# Designing a minibinder for a resolvase-like protein

An arginine projects from a β-strand of our target, a resolvase-like protein from Amycolatopsis. It offers a partner three things: backbone hydrogen bonds, a positive charge and a long hydrocarbon stem to pack against.

Target sequence: MADNSYPDLCDLRDRLATLPLPKLAASKPPAVYGYVRTAVFDMAYADGCTDLLRDWSQREGWRLGGVFRDLGVLGSVLERPGFTGLLDVLRLPDSTAALVLTNRHLSDSNSVAAHLTQTIRRTGATLRVLADVIEANGVCEP

Starting minibinder, 79 residues: MPRPDYFELDGPIRDAKGRERKLRIRFERSGKDLLRLQFTFRANSGAVMSAQAEFDFDSEEEAYAVLEVLLRRYLKRLR

Structure prediction before any mutation:
């Protein structure tokens, strides 16, 4: 009796069926997906991060399928609905990589960021970090 | 009823360990040709968290395939 308090799954599924569902394009190039995390709820900053991910993808010639965002989520938090959605799409056969601007979007903690990186890699996708690419290309002094 | 620009799904879900959590999913058209999906749930710490995903309309077929995967995960967990 107590477990009957949540919505009927069949009813929810029926309501979702009212949305148009596209067919998967057989010849589209593989997609990359962006991820943004902010410690405070800041839409303007998140939008700026999204724009940078889009610009980076365009410069590289990658197809950006979408950007997942966790707003107001501290780097120590492991339960992240946006990150969970990212992992779900990275398991699709048409995906190849996750994109973040810096590792801080994963976490300010090196150990947590490394854990999340490995979680991404377990999907079969690679992780690309813009700050690492810039550092590798812009720091050629010795 | 005609298809609206948005709809919401409310309800508790069970995670993989059987713990009940509150989930709200809002799907809406955002901006020009973007589709936005919002998640809201209560973390183990008791904090209310939300996330967004935005999908480009130029990849609508893939965006809907993505949406189906995401919604099936959460709908499956309600059972």
């Amino acid at each position: 009796m107590a477990d009957n308090s949540y919505p009927d799954l069949c009813d929810l599924r029926d309501r979702l069926a009212t949305l148009p569902l596209p067919k998967l394009a057989a010849s589209k190039p593989p997609a990359v997906y962006g991820y943004v995390r902010t410690a405070v709820f800041d839409m303007a900053y998140a939008d700026g991060c999204t724009d940078l991910l889009r610009d980076w993808s365009q410069r590289e010639g990658w197809r950006l399928g979408g950007v997942f965002r966790d707003l107001g989520v501290l780097g120590s938090v492991l339960e992240r609905p946006g990150f969970t959605g990212l992992l779900d799409v990275l398991r699709l056969p048409d995906s190849t990589a996750a994109l973040v601007l810096t590792n801080r979007h994963l976490s300010d903690s090196n150990s947590v960021a490394a854990h999340l990186t490995q979680t991404i890699r377990r999907t079969g996708a690679t992780l690309r970090v813009l700050a690492d690419v810039i550092e590798a290309n812009g720091v050629c002094e010795p | 009823m005609p298809r609206p620009d948005y709809f919401e799904l409310d309800g508790p879900i069970r995670d993989a360990k059987g713990r009940e959590r509150k989930l709200r999913i809002r799907f809406e058209r955002s901006g020009k040709d973007l589709l936005r999906l919002q998640f809201t749930f209560r973390a183990n710490s008791g904090a209310v968290m939300s996330a967004q995903a935005e999908f480009d309309f130029d990849s609508e077929e893939e965006a809907y395939a993505v949406l189906e995967v995401l919604l099936r995960r959460y709908l499956k967990r309600l059972r």

The arginine is R69. The binder's fourth strand pairs with the target's backbone there and at V67, while the binder's helix lies against target F68, G85 and D88.

Every structure and outcome here comes from prediction, with no experiment behind it. Each design is compared with the incumbent, the best design so far, and mutations always refer to the binder.

## R3E/E62V/Y64E

R3E/E62V/Y64E weakens the modelled interaction. Binder E62 has a salt bridge to target R63 that valine cannot make, whereas binder R3 and Y64 contribute little contact. The lost charge pair is a plausible cause, but the variant has no reliable pose to inspect.

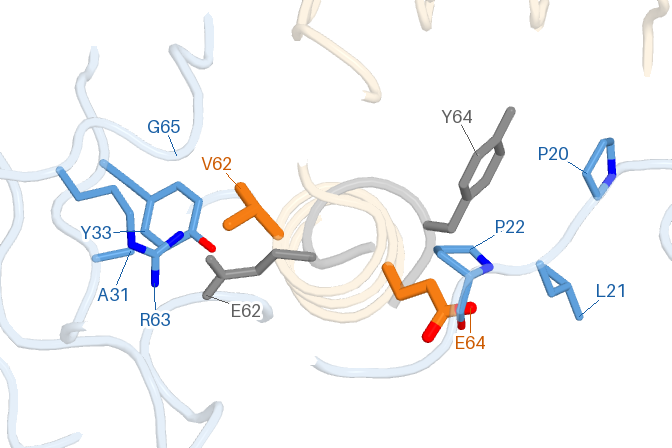
E62V and Y64E laid onto the earlier pose near target Y33 and R63, with old side chains gray, new ones orange and target residues blue. Here and below, any dashes link polar atoms that lie close in one sampled model; the text counts only contacts that most of the models share.

## D56R

The calculation disfavors D56R. The original loop aspartate only grazes target G65, and the arginine variant cannot be placed confidently. The contacts leave this result unexplained.

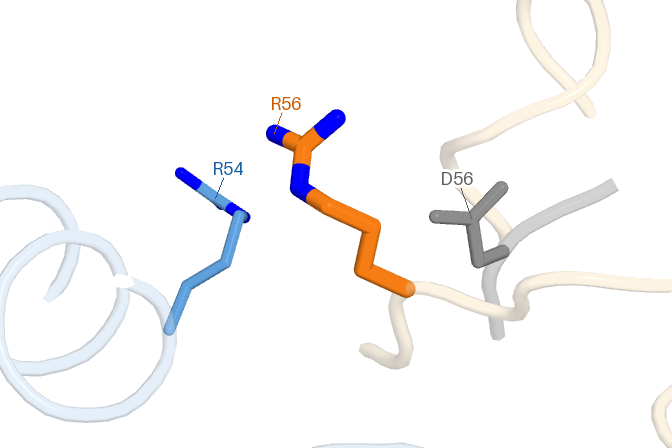
D56R with target R54.

## F7L/F27W/F55Y

With F7L/F27W/F55Y, the modelled interaction gets weaker. Binder F7 rests on target L16 and L19, binder F27 brushes that same L19, and binder F55 meets target F68. Resizing these side chains or adding a hydroxyl may spoil the nonpolar fit, though the new arrangement is uncertain.

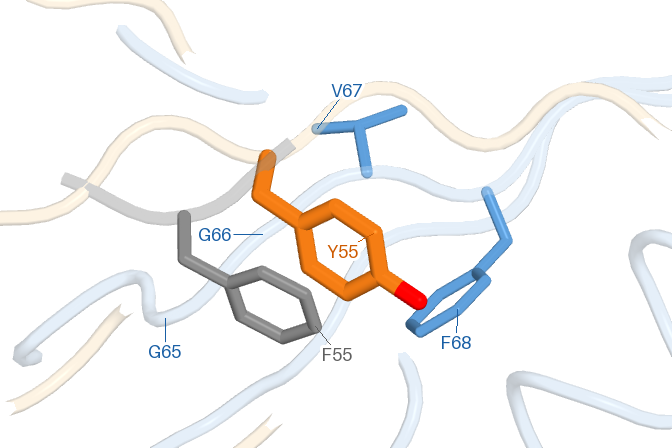
F55Y beside target V67 and F68.

## F7M/E54Y/E60F

F7M/E54Y/E60F is disfavored, and no dependable pose emerges. Methionine removes the ring that covers target L16 and L19, while tyrosine adds bulk where the binder pairs with target V67. Binder E60 has no steady partner to lose. We cannot separate the three effects.

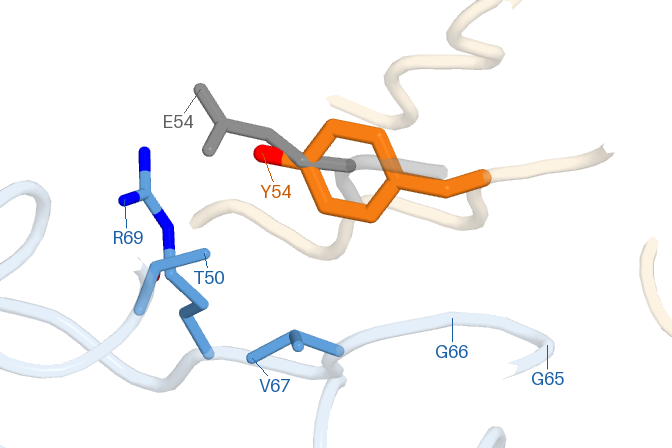
E54Y near target V67 and R69.

## L9Y/E20W/F55H

L9Y/E20W/F55H gives a weaker modelled interaction, with the docking unresolved. Binder L9 and F55, which touch target L12 and F68 respectively, both become more polar, perhaps a poor match for these greasy partners. Binder E20 has no consistent contact.

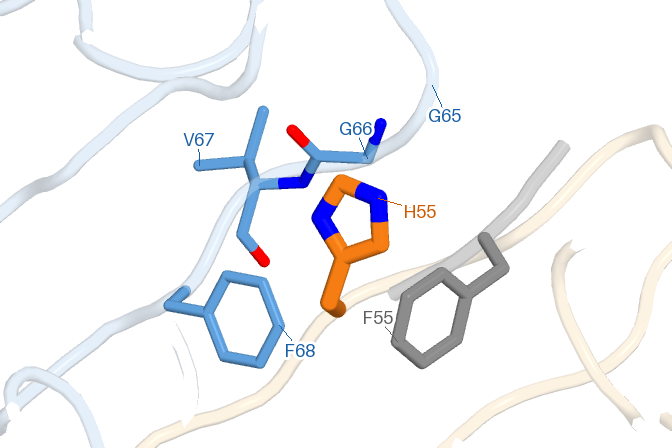
F55H laid onto the earlier pose near target V67 and F68.

## D58A

D58A strengthens the modelled interaction and becomes the incumbent. The aspartate hardly reaches target K28, whereas alanine packs against both target K28 and R63. Basic neighbors do not always call for an acid: a small nonpolar group can apparently nestle against their stems.

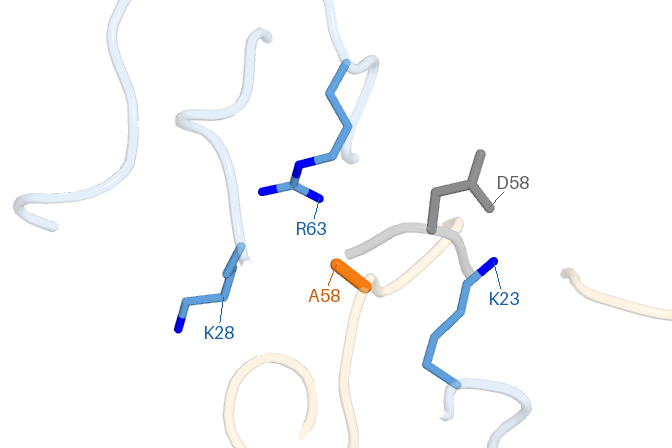
D58A near target K28 and R63, with the old binder laid onto the new pose.

## M49T/Q52E/E54L

The calculation favors M49T/Q52E/E54L, and all three mutations are carried forward. Binder E52 turns a hydrogen bond to target R69 into a salt bridge, and binder L54 packs against the same arginine. Both keep their backbone pairing. Threonine gives up methionine's contact with target P81, while binder E68 gains one with target L9. Engaging both the charge and stem of R69 may explain the gain, but no mutation is isolated.

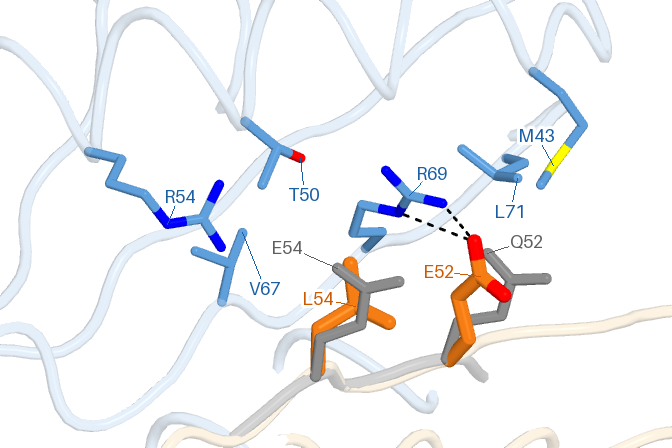
Q52E and E54L around target V67 and R69.

## S50Q/D56R/R72P

S50Q/D56R/R72P weakens the modelled interaction sharply and leaves no trustworthy pose. Binder S50 only skims target F41 and L71, and binder D56 now pairs with the backbone of target G65. Binder R72 has no steady contact, but it sits in the helix, which proline could disrupt.

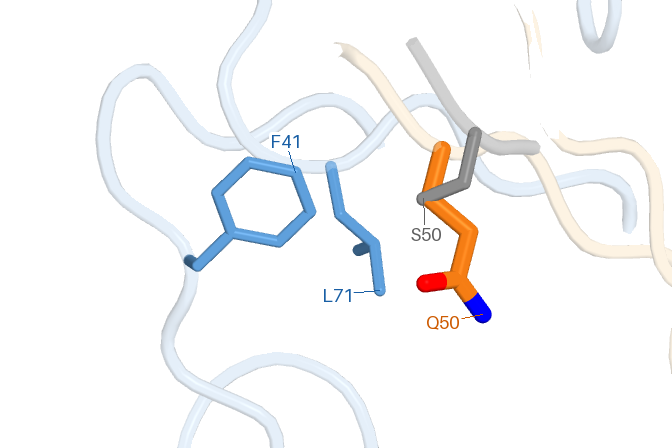
S50Q beside target F41 and L71.

## P12T/E52Q/L54E

P12T/E52Q/L54E is disfavored. The two reversions remove the salt bridge and leucine packing at target R69. Binder T12 gains a hydrogen bond involving the backbone with target Y6, and binder E54 a salt bridge to target R54, but binder F7 and E68 lose contacts with target L16 and L9. The new polar bonds apparently fail to cover the losses.

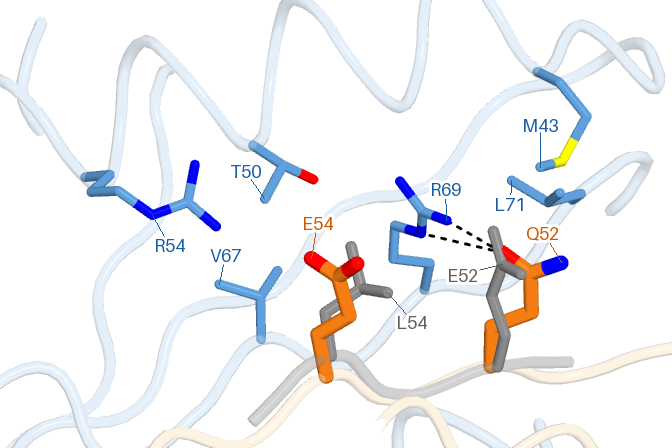
E52Q and L54E with target R54, V67 and R69.

## R29Q/F57Y/L67F

The modelled interaction gets much weaker with R29Q/F57Y/L67F. Binder R29 leans on target P20, binder L67 on target L16, and binder F57 lies at the edge of target P22. Larger side chains may crowd this region, although no credible pose is available to confirm it.

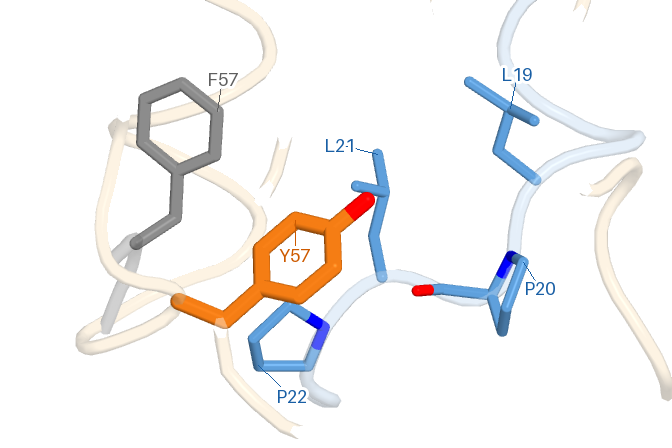
F57Y laid onto the earlier pose beside target L19, P20, L21 and P22.

## R14V/F41L/E68P

R14V/F41L/E68P is strongly disfavored. Binder position 14 makes no steady contact either way, but binder L41 loses the ring's hold on target P81. Proline removes binder E68's packing on target L9 and salt bridge to target R13, and probably distorts the helix. The binder shifts, pulling its F7 off target R15, L16 and L19.

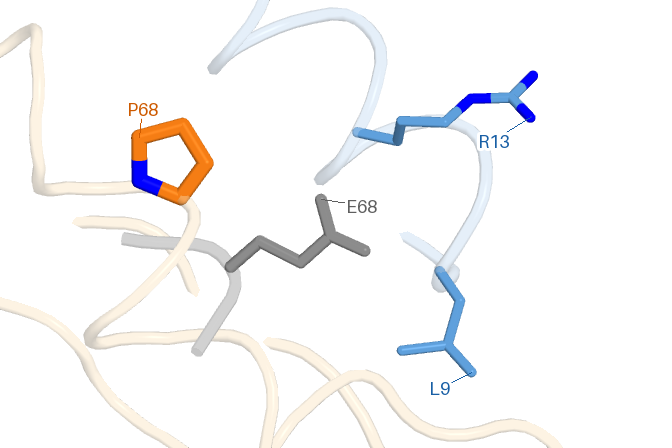
E68P with target L9 and R13.

## F57Y/E62R/L75V

F57Y/E62R/L75V produces a far weaker modelled interaction. Binder R62 hydrogen-bonds to target Y33, but faces target R63 with a like charge where there was a salt bridge. The shorter binder V75 loses target P7, L9 and L12, and binder Y57 finds no stable partner as the pose moves. Repulsion and lost packing may both contribute.

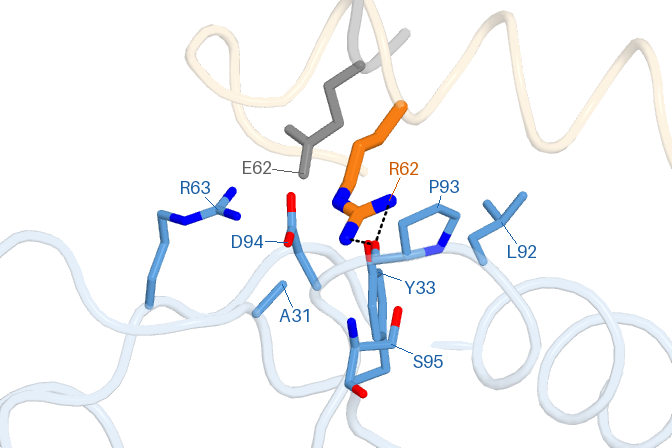
E62R near target Y33, R63 and D94.

## A43D/F55L/D56R

A43D/F55L/D56R makes the modelled interaction stronger, giving a new incumbent. Binder position 43 stays without a steady contact. Binder L55 keeps target F68 but releases target Y33, and binder R56 retains the backbone bond to target G65 despite lying near positive target R54.

The pose shifts: binder S50 gains a backbone bond to target L71, while binder F7 loses its contacts. The longer strand pairing may account for the gain. Notice that D56R, disfavored alone in the starting design, is tolerated in this setting.

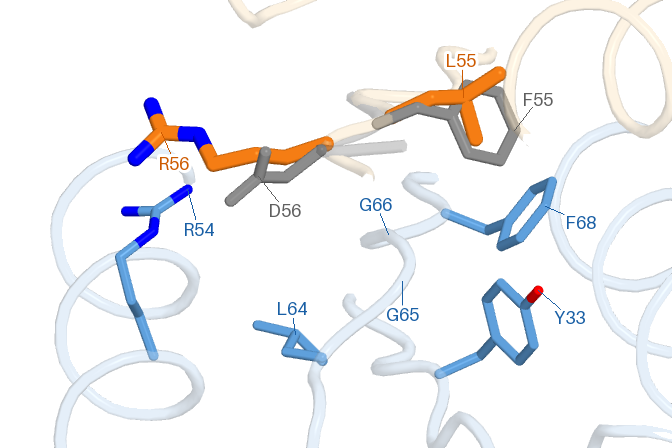
F55L and D56R near target R54, G65 and F68.

## F41Y/S50G/F57L

The calculation strongly disfavors F41Y/S50G/F57L. Binder Y41 scarcely reaches target P81, and binder G50 keeps its backbone bond to target L71 but loses packing on target F41. Binder position 57 remains peripheral. Glycine may also loosen the strand. Binder F7 regains target R15 and L19 in the shifted pose, evidently without compensating.

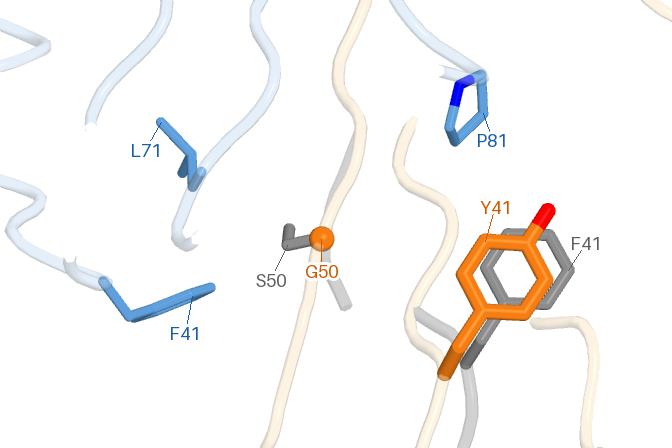
S50G and F41Y near target F41, L71 and P81, with the old binder laid onto the new pose.

## Y74W

Y74W alone greatly weakens the modelled interaction, and the binder's placement becomes uncertain. The helix tyrosine makes only a glancing contact with target P81, which does not explain so large an effect. Tryptophan may be too bulky for the space.

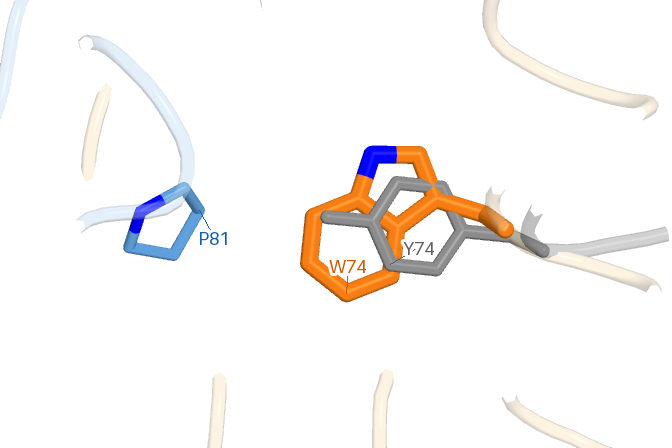
Y74W laid onto the earlier pose beside target P81.

## E52Q

E52Q leaves the modelled interaction essentially unchanged, so the incumbent keeps E52. Glutamine preserves the backbone bond and packing at target R69 and trades the salt bridge for a hydrogen bond, though packing on target L71 goes. The charge seems dispensable here, which hints that position 54 mattered more in the earlier combinations.

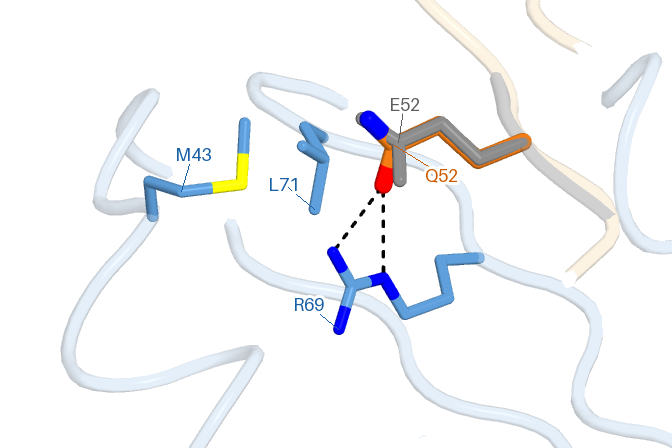
E52Q with target M43, R69 and L71.

## T49V/L54E/F57V

With T49V/L54E/F57V, the modelled interaction weakens greatly. Binder T49 now touches target P81, and valine does too. Binder E54 keeps the backbone bond to target V67 but loses leucine's packing on target R69, and binder V57 loses the ring's faint contacts with target Y33 and G65. Either loss could be responsible.

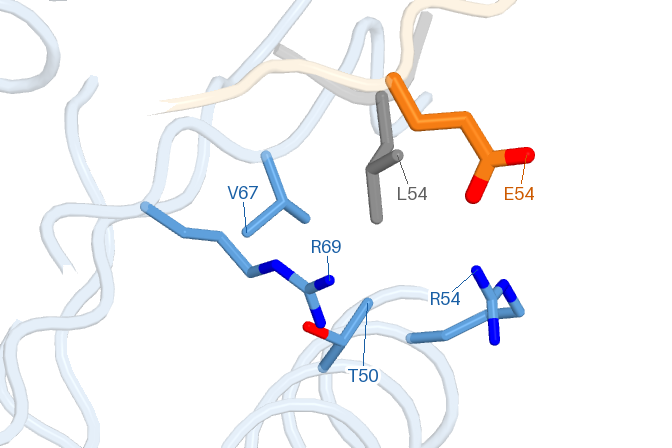
L54E near target R54, V67 and R69.

## L55D/R56L/E62F

L55D/R56L/E62F is heavily disfavored, with no convincing pose. Aspartate puts a charge where binder L55 meets target F68, and phenylalanine removes the salt bridge to target R63. These likely outweigh any relief from removing binder R56's charge near target R54.

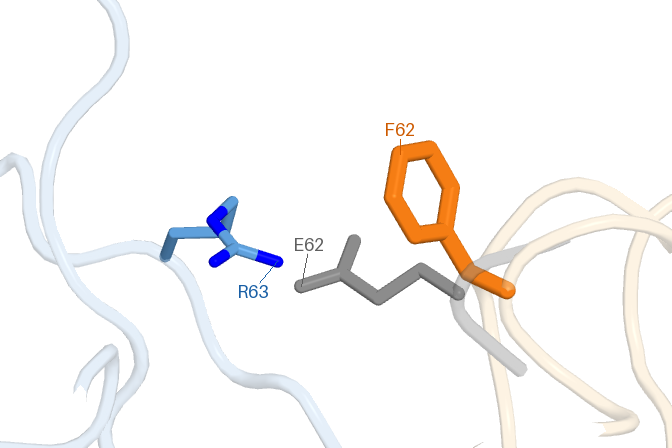
E62F laid onto the earlier pose beside target R63.

## S50Q

S50Q is favored by the calculation and is kept. Like serine, glutamine packs on target F41 and pairs with the backbone of target L71. The pose adjusts, bringing binder F7 back onto target R15 and L16 and binder L9 onto target P7, so the benefit may be indirect. The earlier loss with S50Q/D56R/R72P now points more toward the proline, although the background differed.

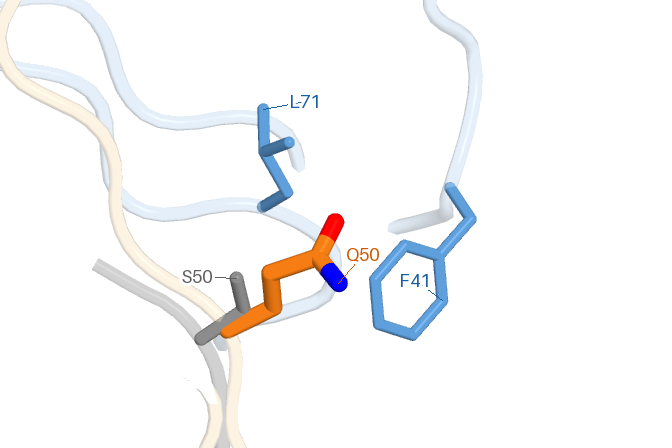
S50Q beside target F41 and L71, with the old binder laid onto the new pose.

## The final design

The best design overall carries A43D/M49T/S50Q/Q52E/E54L/F55L/D56R/D58A. Its modelled interaction is far stronger than the starting one, and its interface is predicted with confidence.

Final sequence: MPRPDYFELDGPIRDAKGRERKLRIRFERSGKDLLRLQFTFRDNSGAVTQAEALLRFASEEEAYAVLEVLLRRYLKRLR

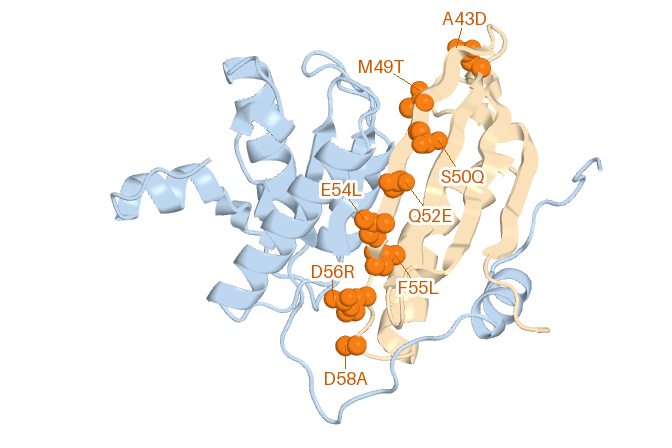
The final complex, with the target pale blue, the binder pale orange and side chains that differ from the start shown as orange spheres.

## What this target wants

The predictions favor an extended strand pairing, with binder positions 50, 52, 54 and 56 bonded to the backbone of target L71, R69, V67 and G65. Along this strand they prefer glutamine to serine at 50, accept glutamate or glutamine at 52, and lean toward leucine at 54 to cover target R69. In the following loop, alanine at 58 suits target K28 and R63.

Nonpolar packing surrounds the strand in the favored models. Binder L55 and L70 meet target F68, binder F41 meets target P81, and binder F7, L67 and L75 cover the patch around target L9, L12 and L16. Acidic binder E62 pairs with target R63, and basic binder R73 with target D88.

The calculations argue against tryptophan at binder position 74. Less directly, because these mutations came in groups, they discourage helix prolines, glycine at 50, polar groups at 55, and replacing binder F7, F41, F57 or E62.